Scientist: The surface this nanobody covers mixes greasy and charged side chains, contributed by helices, a strand and a connecting loop. It belongs to a Dabb family protein from Paenibacillus. These are the two chains we start from.

Target, Dabb family protein: MVDERILHIVLFRLKHDIASEKTRKLIEDAKAILTTIPTVEKFEVLKQINSRTPYDFGLSMEFRNQAAYDEYLYHPEHTNFVKNRWENEVIDFLEVDLKTCIDLDFNLIKKESAY

Starting nanobody: QVQLVESVGGLVQPGDSLRLSCAASGPNFNKRNFAWFRQVPGKEREFVSHISSDGSTNYADSVEGRFTISRDSAKRTVYLQMNTLAPEDTAAYYCAATLLYPRYPYAEDEYSSWGQGTLVTVSS

Here is the predicted structure of the unmutated complex.
């Protein structure tokens, strides 16, 4: 049984102070803008509580399948947000795309790279 | 914001090789996608090559097999190795970058940052 759902997580650090208005604005705008994209499900804003990594915040969301993820990836609201805000305000980030691992035999599960 | 600075180009003879470099300053080098474009005066800028953050590459048909794009994370630099140069390769060469996954790597509007350009002249 293969689960097609994709969990997309991005952990990040802004160039702004954590408590600043600019930090609050970026996070509010990310939520307001990205949740308008129809394929985005279970959107969450996350705060780091462990001091062992350089990332202060996270965003998580889910997509029904790869087609839904691709629609998000190329959606104008997403691409404009990246060009206008993310490019200018994020100094470090880690992006992870995950699927449920139902079967522990990883040799039967293959993932093709695409760009 | 990333800043891109191309190396000094040059004047070379047909059949020569030349390597261009593009130094990228600013955060997130390893996550950026890079491209080279070129422009002959009076013409539209045209795609030359693209390298994604995962190292995958694309080339314009006119340069495939002769040009090689590469990246060096330690030096935060992107290279264009140009072999078997011909007079039609004469152009201003531009380095470009984006954090987006380009749907169309050959399209200039996919890229958010650009270098100032460097002239390569191939004479007879």

Colleague: I number each chain straight along its sequence. The structures here are models, and "better" or "worse" means a computed interface judgment, not a measured affinity. In the starting model, the first binding loop (CDR1) lies along the target's strand. The binder's Pro27 packs against Ile91, Asn28 reaches Val90 and Phe93, Lys31 pairs with Asp92, and Arg32 pairs with Glu87. The third loop (CDR3) covers the helices: Leu99 sits by Glu87 and Phe93, Leu100 nestles among Thr79, Val82 and Lys83, and Arg103 lies on Tyr74.

Scientist: Take N28T in CDR1. The Asn28 side chain hydrogen-bonds to the backbone of the target's Val90 and packs on Phe93. Is the interaction with the target likely to be reinforced by this swap?

Colleague: No, the prediction is that it is undermined. The baseline stays the starting design. Thr28 still packs on Phe93 but loses the hydrogen bond to Val90, perhaps because its side chain is shorter than asparagine's and has no amide. A new backbone pairing between the binder's Gln1 and Glu87 doesn't make up for it.

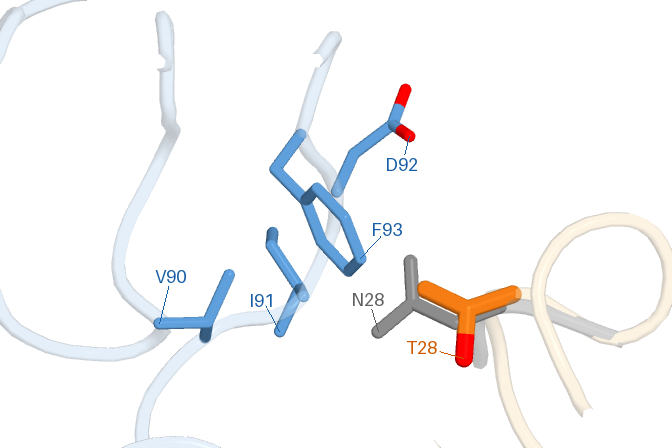
Close-up of N28T, with the old side chain in gray, the new one in orange, and the target's Val90, Ile91, Asp92 and Phe93 in blue. The close-ups each come from a single predicted structure, whose polar contacts are dashed; the text counts only contacts that most of the models share.

Scientist: Now S52F, in the second loop (CDR2). Ser52 has no steady contact with the target. How does the swap change affinity?

Colleague: It probably raises it, by the model's reckoning, so S52F is carried forward as the new baseline. Yet Phe52 has no steady target contact either. The Gln1 pairing with Glu87 appears here too, but it also appeared in the weaker N28T design, so it can't be the whole story. The contacts leave this gain unexplained.

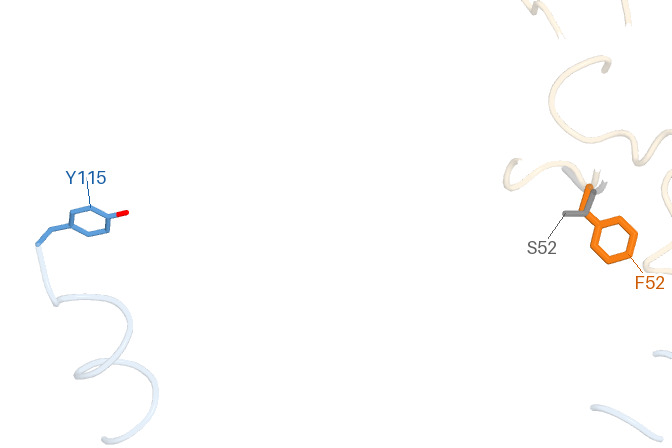
Close-up of S52F, with the old side chain in gray, the new one in orange, and the target's Tyr115 in blue.

Scientist: On to CDR3 and L100W. Leu100 packs against the target's Thr79, Val82 and Lys83. Would the tryptophan variant outcompete the baseline?

Colleague: Plausibly it would lose, and the predicted gap is large. The baseline keeps Leu100. The model can't settle on a placement for Trp100, so there are no new contacts to read. The likely problem is size: tryptophan is much bulkier than leucine.

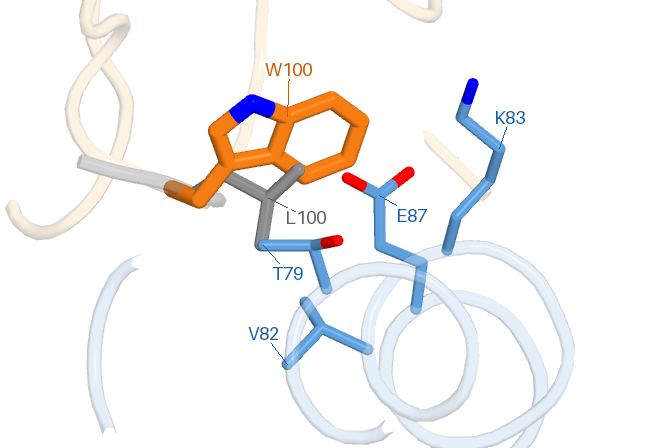
Close-up of L100W, with the old side chain in gray, the new one in orange, and the target's Thr79, Val82, Lys83 and Glu87 in blue.

Scientist: What about L100D, which replaces the same leucine and its contacts with Thr79, Val82 and Lys83? Is binding likely to be reinforced?

Colleague: No, it is likely undermined, again by a wide predicted margin, and the baseline is unchanged. Asp100 gets no reliable placement. A negative charge might have been expected to suit Lys83, but the cost of giving up a greasy side chain beside Val82 seems to outweigh that.

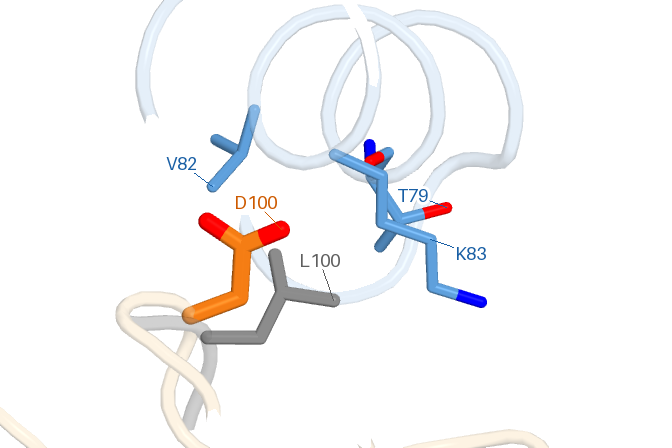
Close-up of L100D, with the variant laid onto the earlier design's pose and the target's Thr79, Val82 and Lys83 in blue.

Scientist: And L100P, at that same spot against Thr79, Val82 and Lys83? How does it change affinity?

Colleague: It probably lowers it, and the predicted drop is large. Leu100 stays in the baseline. Pro100 isn't placed with any confidence. Proline is nonpolar, so greasiness alone doesn't seem to be enough here; its rigid ring probably can't stand in for leucine's flexible side chain.

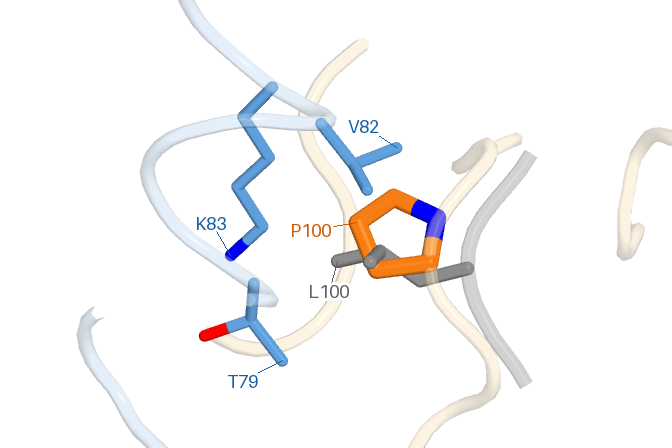
Close-up of L100P, with the old side chain in gray, the new one in orange, and the target's Thr79, Val82 and Lys83 in blue.

Scientist: Here is a triple swap, P27E + L100G + Y101W. Pro27 packs on Ile91, Leu100 holds its usual place by Thr79, Val82 and Lys83, and Tyr101 only grazes Tyr74 in the current baseline. Would this design outcompete it?

Colleague: Plausibly not; it is predicted to lose heavily, and none of the three is kept. No new side chain has a trustworthy position. Glycine takes away the greasy side chain at 100, and glutamate puts a charge where proline met Ile91. Either could hurt, but the design doesn't separate them.

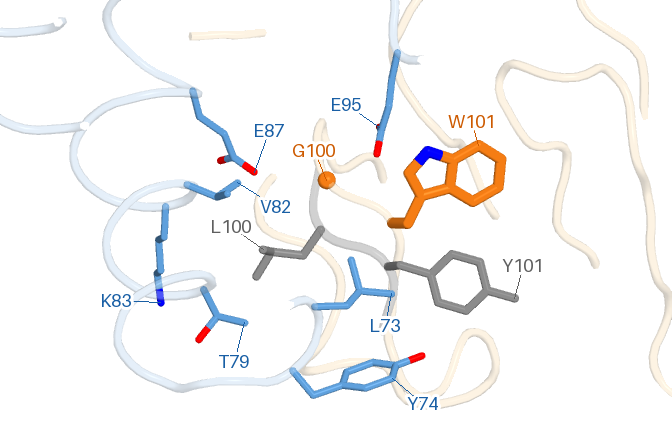
Close-up of L100G and Y101W, with the old side chains in gray, the new ones in orange, and the target's Leu73, Tyr74, Thr79, Val82, Lys83, Glu87 and Glu95 in blue.

Scientist: Another triple, L99I + Y101M + S112T. Leu99 packs on Glu87 and Phe93, and its backbone hydrogen-bonds to Glu87. Tyr101 grazes Tyr74, and Ser112 hydrogen-bonds to Glu87. Is the interaction likely to be reinforced?

Colleague: No, likely undermined, according to the prediction, so the baseline stands. Ile99 keeps Phe93 but loses Glu87. Met101 touches Leu73 and Tyr74 only lightly, and Thr112 packs on Lys83 instead of bonding to Glu87. The backbone bonds from Gln1 to Glu87 and from Asp109 to Lys83 go as well. The shared theme is a weaker hold on Glu87, though no single swap can be blamed.

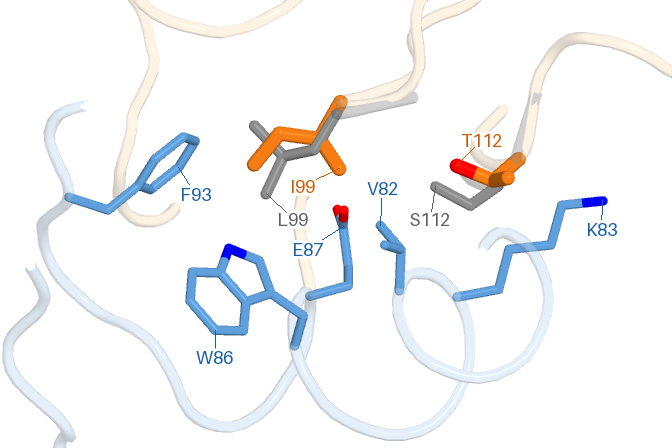
Close-up of L99I and S112T, with the old side chains in gray, the new ones in orange, and the target's Val82, Lys83, Trp86, Glu87 and Phe93 in blue.

Scientist: Consider T98H, at the start of CDR3. Thr98 makes only slight contact with Glu87. How does histidine there change affinity?

Colleague: It probably lowers it, with a large predicted loss, and Thr98 remains. His98 has no dependable placement. Histidine might look like a partner for an acidic residue, but its larger ring may simply not fit where threonine does.

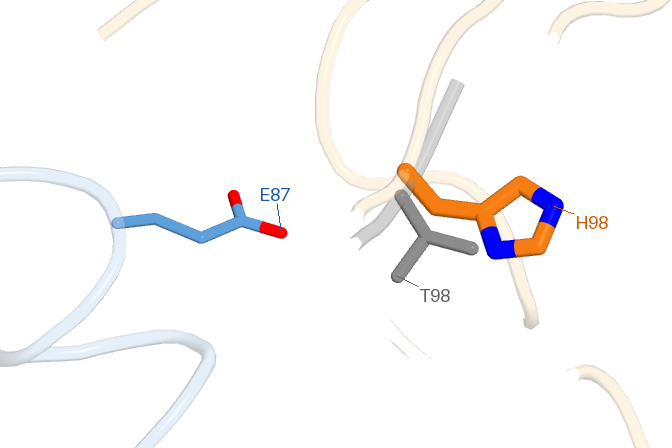
Close-up of T98H, with the old side chain in gray, the new one in orange, and the target's Glu87 in blue.

Scientist: Back to position 100 with L100I. Leu100 packs on Thr79, Val82 and Lys83. Would isoleucine outcompete the baseline?

Colleague: Plausibly not; the two look evenly matched in the prediction, so the baseline keeps leucine. Ile100 holds on to Thr79 and Val82 and trades Lys83 for Tyr74. Around it, some backbone bonds to Glu87 and Lys83 disappear while others form to Asn88 and Tyr74. Isoleucine is about as large and greasy as leucine, which probably explains the tie.

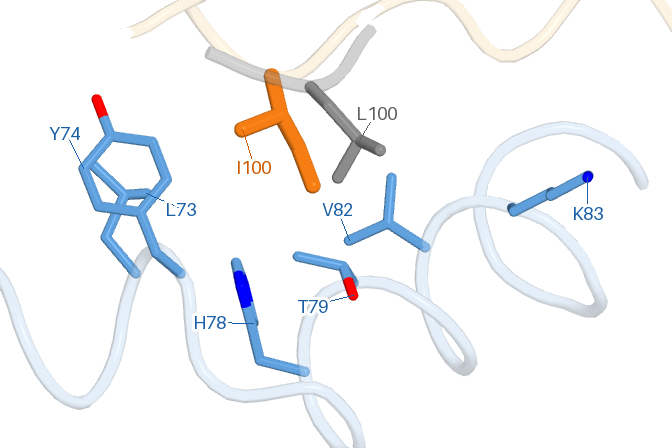
Close-up of L100I, with the old side chain in gray, the new one in orange, and the target's Leu73, Tyr74, His78, Thr79, Val82 and Lys83 in blue.

Scientist: Next is R103Y, further along CDR3. Arg103 packs on the target's Tyr74. Is the interaction likely to be reinforced by putting an aromatic ring there?

Colleague: No, likely undermined, as modelled, and Arg103 stays. Tyr103 still packs on Tyr74, so the listed contact survives while the prediction worsens. The swap does remove a positive charge, which may matter.

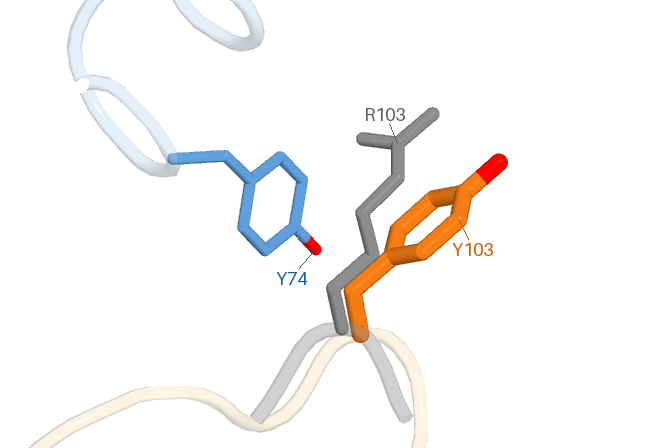
Close-up of R103Y, with the old side chain in gray, the new one in orange, and the target's Tyr74 in blue.

Scientist: Then R103F, replacing the same arginine on Tyr74. How does it change affinity?

Colleague: It probably lowers it, and here the predicted loss is large. The baseline is unchanged. Phe103 also packs on Tyr74, so contact with that ring isn't what separates these designs. Phenylalanine lacks both arginine's charge and any polar group, a plausible handicap.

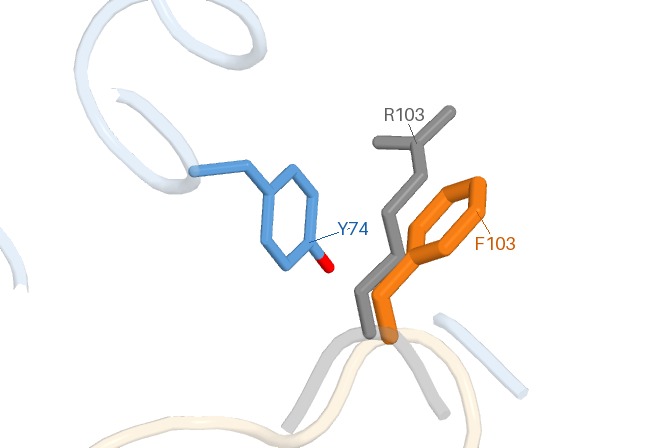
Close-up of R103F, with the old side chain in gray, the new one in orange, and the target's Tyr74 in blue.

Scientist: And R103L, with the same starting contact on Tyr74? Would it outcompete the baseline?

Colleague: Plausibly it would lose, though the predicted loss is not as large as with phenylalanine. Arg103 remains. Leu103 packs on Tyr74 as well. All three replacements keep that contact and lack the charge, so the charge is a reasonable suspect, but the contacts don't prove it.

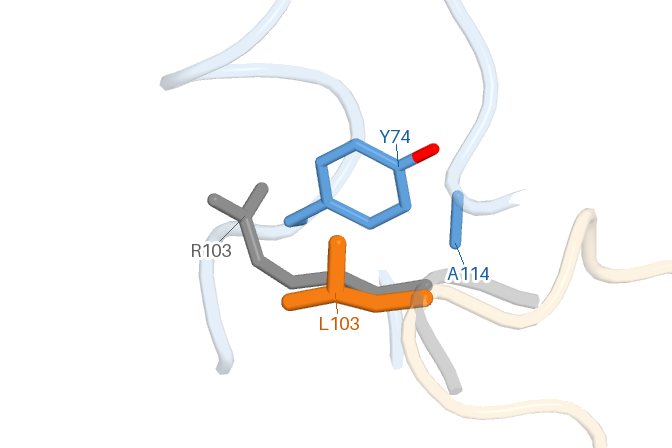
Close-up of R103L, with the old side chain in gray, the new one in orange, and the target's Tyr74 and Ala114 in blue.

Scientist: Now F52G + S56R + Y111F. Phe52 and Ser56 are in CDR2 and Tyr111 is in CDR3; none has a steady target contact. Is the interaction likely to be reinforced?

Colleague: Yes, likely reinforced, by the prediction. All three swaps are carried forward, so the baseline now has Gly52, Arg56 and Phe111. None of them touches the target steadily. What changes is Tyr101, which gains a backbone hydrogen bond to Tyr74 and another hydrogen bond to Glu95. The effect may be indirect, but which swap matters is unknown.

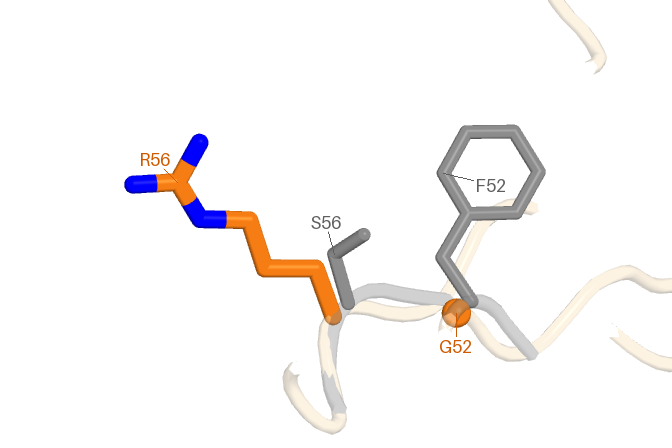
Close-up of F52G and S56R, with the old side chains in gray and the new ones in orange; no target residue is close enough to be drawn.

Scientist: Against that new baseline, try L99A. Leu99 packs on Glu87 and Phe93, with its backbone bonded to Glu87. How does alanine change affinity?

Colleague: It probably lowers it, with a large predicted drop, so Leu99 stays. Ala99 has no confident position. Alanine is much smaller, and probably leaves too little greasy surface to cover Phe93.

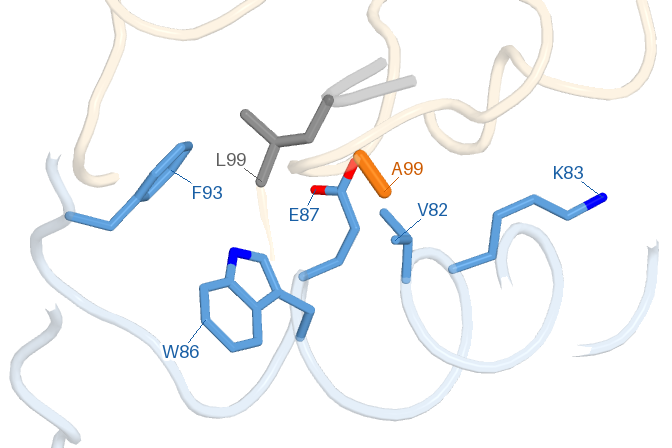
Close-up of L99A, with the variant laid onto the earlier design's pose and the target's Val82, Lys83, Trp86, Glu87 and Phe93 in blue.

Scientist: Consider P27W + N28L + T98H. Pro27 packs on Ile91, Asn28 bonds to the Val90 backbone and packs on Phe93, and Thr98 brushes Glu87. Would this outcompete the baseline?

Colleague: Plausibly it would lose, and by a wide predicted margin; nothing is kept. Trp27 packs on Lys15 and Ile91, and Leu28 on Val90, Ile91 and Phe93, while His98 finds no steady contact. But the whole binder shifts, and Lys31 loses its salt bridge with Asp92. Added greasy contact apparently doesn't repay the lost polar ones, though the swaps can't be judged singly.

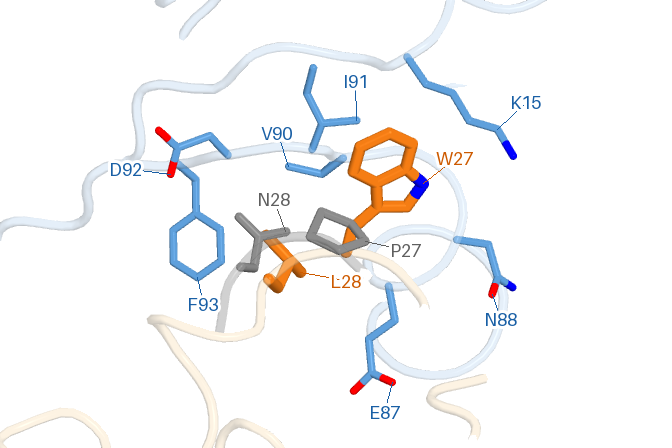
Close-up of P27W and N28L, with the old side chains in gray, the new ones in orange, and the target's Lys15, Glu87, Asn88, Val90, Ile91, Asp92 and Phe93 in blue.

Scientist: And R32Y + L99Y + R103S? Arg32 forms a salt bridge with Glu87, Leu99 packs on Glu87 and Phe93, and Arg103 lies on Tyr74. Is the interaction likely to be reinforced?

Colleague: No, likely undermined, and severely so in the prediction. The baseline stands. None of the new side chains is placed reliably. Two positive charges go at once, including the one facing Glu87, which probably hurts, but the share of each swap is unresolved.

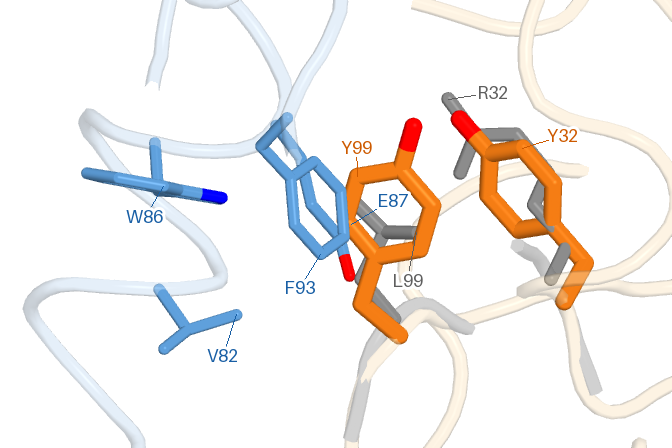
Close-up of R32Y and L99Y, with the old side chains in gray, the new ones in orange, and the target's Val82, Trp86, Glu87 and Phe93 in blue.

Scientist: So which design comes out on top?

Colleague: The one with S52G + S56R + Y111F relative to the start. It is predicted to be far better than the starting nanobody, though its modelled interface earns only moderate confidence.

Best design: QVQLVESVGGLVQPGDSLRLSCAASGPNFNKRNFAWFRQVPGKEREFVSHIGSDGRTNYADSVEGRFTISRDSAKRTVYLQMNTLAPEDTAAYYCAATLLYPRYPYAEDEFSSWGQGTLVTVSS

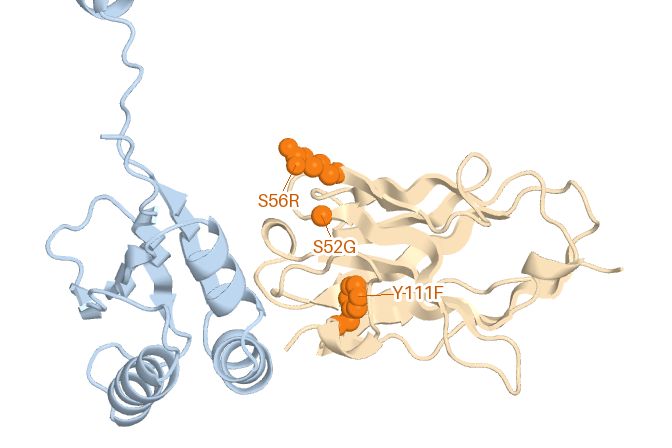
The whole final complex, with the target in pale blue, the binder in pale orange, and the side chains that differ from the start as orange spheres.

Scientist: What does this target want from a binder, then?

Colleague: The predictions favor a greasy core ringed by polar and charged contacts. At 100, facing Thr79, Val82 and Lys83, they favor leucine or isoleucine; tryptophan, aspartate and proline each fail badly alone. At 99, by Glu87 and Phe93, leucine is favored over alanine, while isoleucine and tyrosine appear only in losing combinations.

At 28, asparagine's bond to the Val90 backbone looks worth keeping. At 103, arginine is favored over tyrosine, leucine and phenylalanine, even though all of them pack on Tyr74. At 98, threonine is favored over histidine.

Some advice is more tentative. Lys31 and Arg32 suit the acidic Asp92 and Glu87, but Lys31 is never varied and Arg32 changes only alongside other swaps. The same caution covers Pro27, Tyr101 and Ser112. Finally, positions 52, 56 and 111 show that swaps without steady target contact can still improve a prediction, for reasons the contacts don't reveal.